Biochemist: The target is the UPF0235 protein CL505_02735 from Actinomycetota, or possibly one domain of it: MPPPEPFRFPVRIRPRARSEHVGGTWGPDGVLLAAVQAPAVDGKANKAVLRALATALEISRRNLRIVGGERSRDKLVEVADPPVDMSERLGQLLSI

The starting design is an antibody Fv, numbered sequentially along each chain: VH: QVQLQQSGPRLVRPSQTLSLTCAISGDSITNDKRIWSWIRQSPSRGLEWLGRTLFFGGWKNDYAVSVKSRITVNPDTSRNQFTLQLNSVTPEDTALYYCARADYFNKAFDIWGQGTLVTVSS VL: QSALTQPASVSGSPGQSITISCTGTSSDFRNLENVSWYQQHPDKAPKVLLYEDSDRPSGVSSRFSGSKSGNTASLTISGLQAEDQADYHCSSISKGIAFVFGGGTKLTVL

A model of the two together, with the target as the first chain:
Amino acid sequence: MPPPEPFRFPVRIRPRARSEHVGGTWGPDGVLLAAVQAPAVDGKANKAVLRALATALEISRRNLRIVGGERSRDKLVEVADPPVDMSERLGQLLSI
Amino acid sequence: QVQLQQSGPRLVRPSQTLSLTCAISGDSITNDKRIWSWIRQSPSRGLEWLGRTLFFGGWKNDYAVSVKSRITVNPDTSRNQFTLQLNSVTPEDTALYYCARADYFNKAFDIWGQGTLVTVSS
Amino acid sequence: QSALTQPASVSGSPGQSITISCTGTSSDFRNLENVSWYQQHPDKAPKVLLYEDSDRPSGVSSRFSGSKSGNTASLTISGLQAEDQADYHCSSISKGIAFVFGGGTKLTVL
Repeated sequence: MPPPEPFRFPVRIRPRARSEHVGGTWGPDGVLLAAVQAPAVDGKANKAVLRALATALEISRRNLRIVGGERSRDKLVEVADPPVDMSERLGQLLSI
Repeated sequence: QVQLQQSGPRLVRPSQTLSLTCAISGDSITNDKRIWSWIRQSPSRGLEWLGRTLFFGGWKNDYAVSVKSRITVNPDTSRNQFTLQLNSVTPEDTALYYCARADYFNKAFDIWGQGTLVTVSS
Repeated sequence: QSALTQPASVSGSPGQSITISCTGTSSDFRNLENVSWYQQHPDKAPKVLLYEDSDRPSGVSSRFSGSKSGNTASLTISGLQAEDQADYHCSSISKGIAFVFGGGTKLTVL
């Protein structure tokens, strides 16, 4: 059997948040919201976003990377070797 | 060199369906960093975004409230194109129609088709 | 009426600076998001001048600058030139609306 394809999902970032939070949606497409305390400079928000997503999704950080929108509030995140229940985990976060 | 080439009829009768096609070269309709939209322009309404499709592991569509009951945007991966269908047209749908690509991340429409002037009249 | 209001027309003389405003008219546009600006010459498709409120694509003159505060965005054109005579359109997005364009502004260079 070939390995599962990477799983990609969009995220909308809120930098300089009062507290870290992953959950809920933004926009008509229901894009996952991620609030991070880090400012949107020098990749600090990106590291904070990946750490927060890894924790919320219960996925190893090494399997997460930003594949688009590195300097944008809208990012595309890729999960290497996604768990079989990846869509369910994401769906639970979108429902918060 | 990304190009969007439009095709479709220039005259449509009231109550009929307006159908336009946008063919993509130099990019892929399944590029998940892109948004594929239809926009129209008239003297009375200016530029008016109508709807879009995009591909995030599946097709996701969204439409402007003003046309939501009458519009469909259909991607076609085999032909690398997308279409506009606007049902039940009236003379108020007379406009210059554009297809356009936006960057998903910065939300800017950076590539536009050549435009198709569609007249709706009896 | 568009949810983004622009003046219908503005004018200026060569060498002057002018500013075109884009103002949200509803609660959905209390804080404008991802503002873009487009230049459109007669019989041509719009061309993006600015995105993300103030960023310029490669090849766009630094005479074009943008700013945004709350429900209002501004395009400033410095050192006006005859070829700047065109229509200018703003766009924005919101949590509940995917894309909206302003009504457009005709710039006349006298």

How does it sit?

Structural biologist: Heavy-chain Phe105 lies against target Gly68, Gly69, Asp74, Lys75 and Leu76, with a backbone hydrogen bond to Ser72. Heavy-chain Asp32, Arg52 and Lys107 form salt bridges with target Arg8, Asp29 and Asp74, respectively, while the light chain meets target Arg12, Trp26 and Arg73. Every structure and effect on binding here comes from computation, not experiment.

Biochemist: In the first round, is predicted binding impaired by phenylalanine in place of heavy-chain Lys33?

Structural biologist: Yes, impaired. This CDR-H1 lysine hydrogen-bonds to the backbone of target Val67. Phenylalanine rests against target Leu76 but cannot donate that bond, apparently a poor trade.

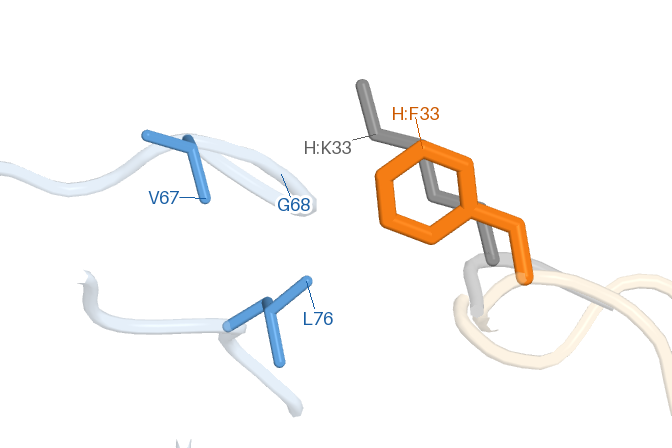
Phenylalanine (orange) in place of heavy-chain Lys33 (gray), with target Val67, Gly68 and Leu76 (blue). Here and below, any dashes link polar atoms that lie close in one sampled model; the text follows the consensus of the predictions, so the two can differ.

Biochemist: With arginine in place of heavy-chain Phe105, is the variant expected to bind less or more avidly than the parent sequence?

Structural biologist: Far less avidly. The CDR-H3 ring covers target Gly68 and Gly69, and glycines leave backbone accessible to a flat side chain. Arginine yields no reliable pose, so lost packing is only an inference.

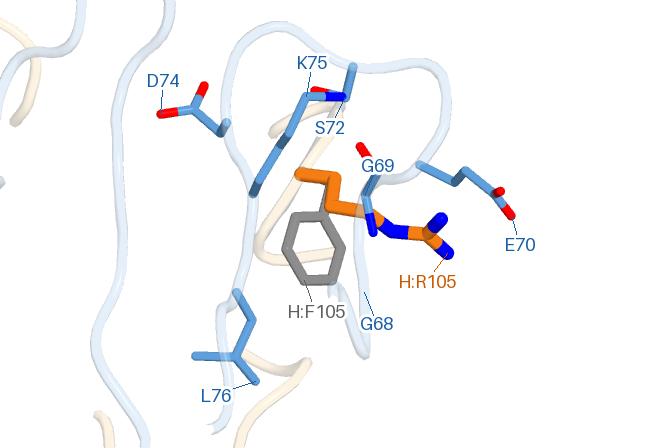
Arginine in place of heavy-chain Phe105, overlaid on the parent's pose, with target Gly68, Gly69, Glu70 and Asp74.

Biochemist: Is modelled binding better with isoleucine in place of heavy-chain Phe105, or not?

Structural biologist: It's far worse, and the complex cannot be placed with confidence. Isoleucine is hydrophobic too, which suggests that the ring's shape matters.

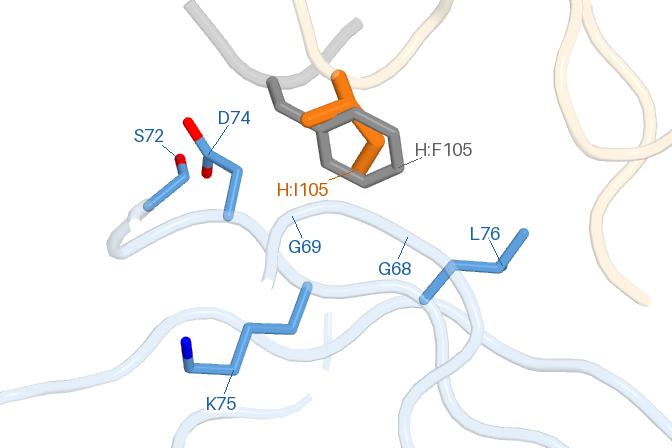
Isoleucine in place of heavy-chain Phe105, with target Gly68, Gly69 and Leu76.

Biochemist: Is binding impaired by threonine in place of heavy-chain Asp32?

Structural biologist: Yes, it's predicted to weaken. Aspartate in CDR-H1 pairs with Arg8 on a target strand. The variant's pose is uncertain, but neutral threonine cannot keep a salt bridge.

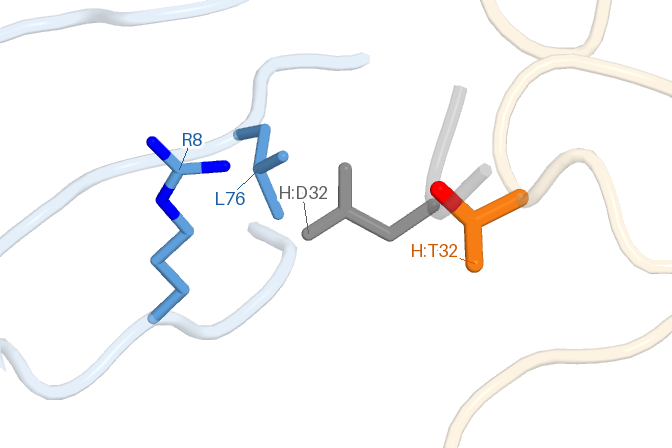
Threonine in place of heavy-chain Asp32, with target Arg8 and Leu76.

Biochemist: Does glycine in place of heavy-chain Asp32 make predicted binding less or more avid?

Structural biologist: Much less avid. Glycine offers target Arg8 no charge and may also loosen the loop, though there is no dependable structure to check.

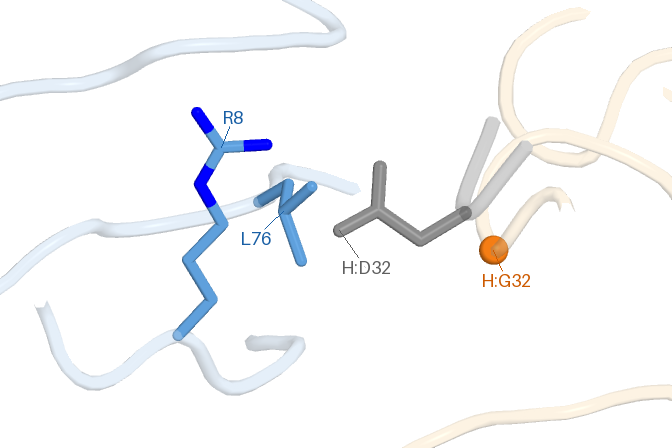
Glycine in place of heavy-chain Asp32, with target Arg8 and Leu76.

Biochemist: Is binding better with lysine in place of heavy-chain Phe105?

Structural biologist: No, it's computed to be far worse. Although target Asp74 borders the ring's site, no convincing pose emerges. A flexible, charged chain probably replaces that broad packing poorly.

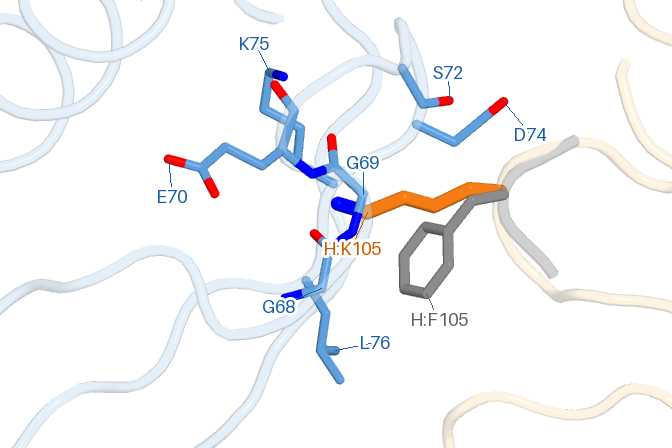
Lysine in place of heavy-chain Phe105, overlaid on the parent's pose, with target Gly68, Gly69, Glu70 and Asp74.

Biochemist: Does phenylalanine in place of heavy-chain Tyr104 impair binding?

Structural biologist: No, predicted binding is about the same. Either ring in CDR-H3 touches target Pro10 and Asp74, so the hydroxyl seems dispensable. The starting design remains the parent sequence.

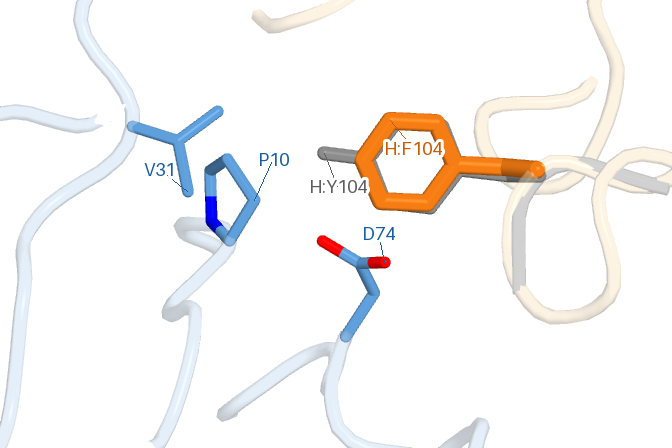
Phenylalanine in place of heavy-chain Tyr104, with target Pro10, Val31 and Asp74.

Biochemist: With arginine in place of light-chain Asn34, should we expect less or more avid binding?

Structural biologist: More avid, by prediction, and the mutation is carried forward. The CDR-L1 asparagine hydrogen-bonds to target Arg12, whereas arginine forms a salt bridge with target Asp74. That apparently outweighs having Arg12's like charge nearby, along with several losses: heavy-chain Tyr104 leaves target Pro10, light-chain Glu33 loses its bridge to target Arg73, and light-chain Ile93 leaves target Trp26.

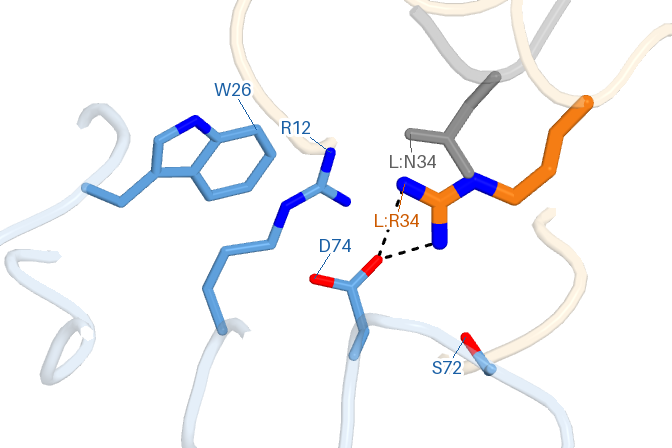
Arginine in place of light-chain Asn34, with target Arg12, Trp26, Ser72 and Asp74.

Biochemist: Is predicted binding better with glutamate in place of heavy-chain Asp32, or not?

Structural biologist: It's far worse. In this parent sequence, aspartate bridges to target Arg8 and also touches Leu76. Glutamate keeps the charge yet gives no trustworthy pose, so length probably matters too.

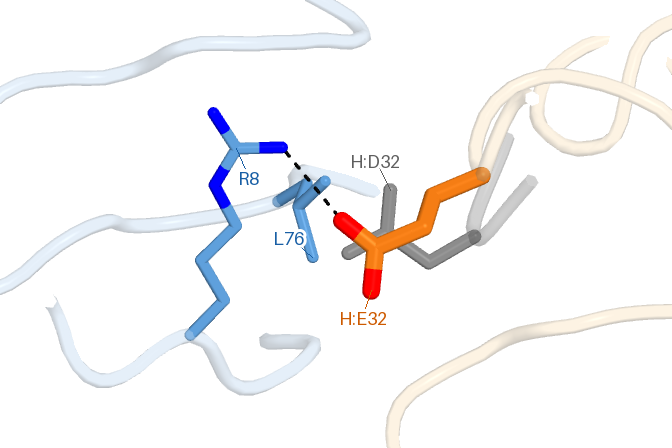
Glutamate in place of heavy-chain Asp32, with target Arg8 and Leu76.

Biochemist: Is binding impaired by glutamine in place of heavy-chain Phe105?

Structural biologist: Yes, severely, in the prediction. Its placement is unresolved, but a polar amide presumably cannot cover the target's glycines and Leu76 as the ring does.

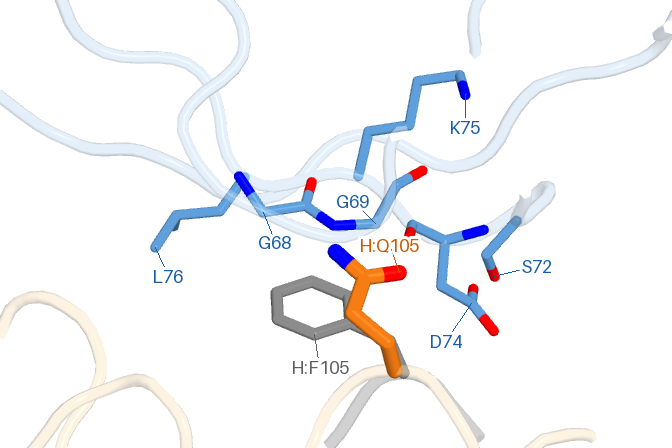
Glutamine in place of heavy-chain Phe105, overlaid on the parent's pose, with target Gly68, Gly69 and Leu76.

Biochemist: And methionine in place of heavy-chain Phe105: less or more avid than the parent sequence?

Structural biologist: Far less avid, as modelled, again without a credible pose. Even a flexible hydrophobic chain seems unable to stand in for the flat aromatic face.

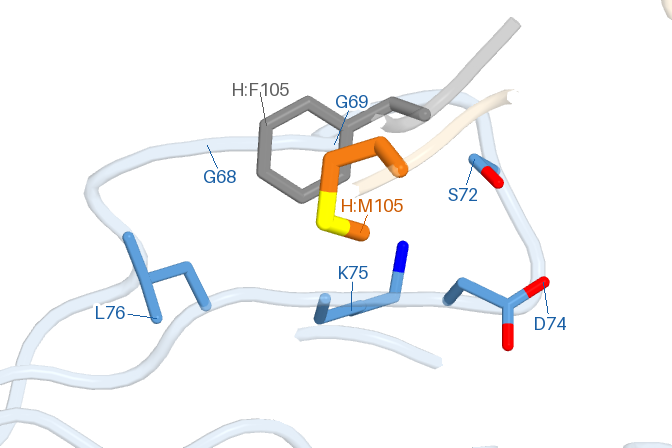
Methionine in place of heavy-chain Phe105, with target Gly68, Gly69 and Leu76.

Biochemist: Is binding better with glutamate in place of heavy-chain Phe56?

Structural biologist: No, it's expected to be far worse. This CDR-H2 ring rests on target Pro10. Glutamate's contacts are uncertain, but burying a charge against proline would likely be costly.

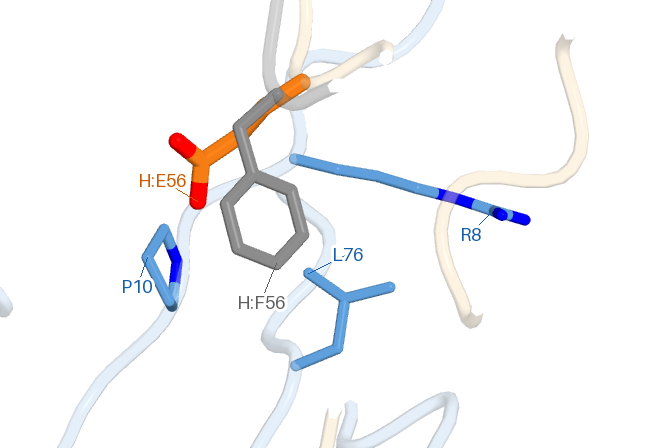
Glutamate in place of heavy-chain Phe56, with target Arg8, Pro10 and Leu76.

Biochemist: Is binding impaired by isoleucine in place of heavy-chain Phe56?

Structural biologist: Not at all; predicted binding is enhanced, and this becomes the parent sequence. Isoleucine keeps the contact with target Pro10 and adds Phe9, while heavy-chain Lys60 now meets target Asp29. A smaller hydrophobic group may fit this strand more snugly.

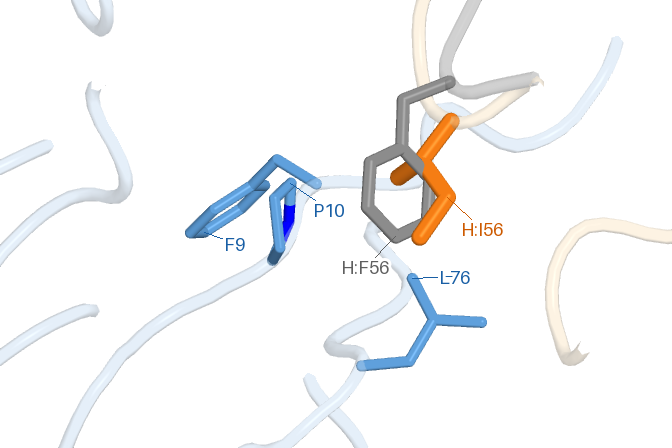
Isoleucine in place of heavy-chain Phe56, with target Phe9, Pro10 and Leu76.

Biochemist: On this parent sequence, does phenylalanine in place of heavy-chain Lys33 give less or more avid binding?

Structural biologist: Far less avid in this round's prediction. The ring touches target Val67, Gly68 and Leu76, but that packing again seems not to repay the lost hydrogen bond to the Val67 backbone.

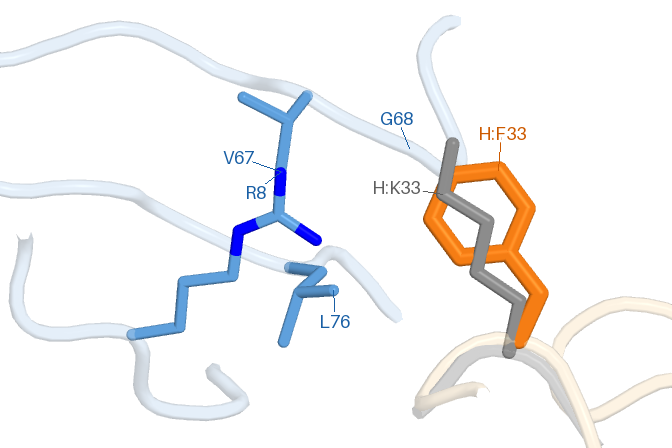
Phenylalanine in place of heavy-chain Lys33, with target Arg8, Val67, Gly68 and Leu76.

Biochemist: Is predicted binding better with methionine in place of heavy-chain Gly57, or not?

Structural biologist: Far better, yes, and the mutation is kept. Glycine in CDR-H2 only grazes target Arg8. Methionine reaches the target's strand residues Phe7, Phe9 and Pro10, and Leu90 on a helix. Covering that hydrophobic patch probably outweighs the contacts lost between heavy-chain Ile56 and target Phe9, and between light-chain Lys95 and target Trp26.

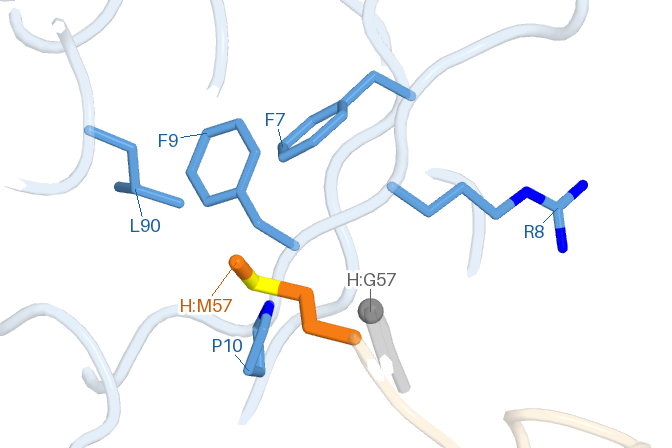
Methionine in place of heavy-chain Gly57, with target Phe7, Arg8, Phe9, Pro10 and Leu90.

Biochemist: Which design ranks highest overall?

Structural biologist: The one combining light-chain Arg34 with heavy-chain Ile56 and Met57. It has a confidently modelled interface and is predicted to bind far better than the start: VH: QVQLQQSGPRLVRPSQTLSLTCAISGDSITNDKRIWSWIRQSPSRGLEWLGRTLFIMGWKNDYAVSVKSRITVNPDTSRNQFTLQLNSVTPEDTALYYCARADYFNKAFDIWGQGTLVTVSS VL: QSALTQPASVSGSPGQSITISCTGTSSDFRNLERVSWYQQHPDKAPKVLLYEDSDRPSGVSSRFSGSKSGNTASLTISGLQAEDQADYHCSSISKGIAFVFGGGTKLTVL

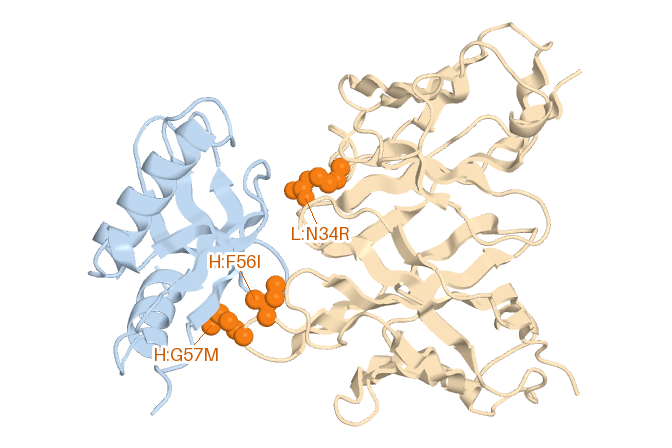
The final complex, with the target pale blue, the binder pale orange and the side chains that differ from the start as orange spheres.

Biochemist: So what does this target want from a binder?

Structural biologist: The predictions favor hydrophobic side chains of particular shapes: phenylalanine at heavy-chain 105 over the target's glycines and Leu76, isoleucine at heavy-chain 56 against target Pro10, and methionine at heavy-chain 57 reaching target Phe7, Phe9 and Leu90. Around these, they favor a short acid at heavy-chain 32 for target Arg8, lysine at heavy-chain 33 for the backbone of target Val67, and arginine at light-chain 34 for target Asp74.

On the heavy chain, they argue against nonaromatic replacements at 105, an acid at 56, trading Lys33's hydrogen bond for a ring, and lengthening or neutralizing Asp32. Keeping a residue's charge or hydrophobicity appears insufficient where its shape no longer fits.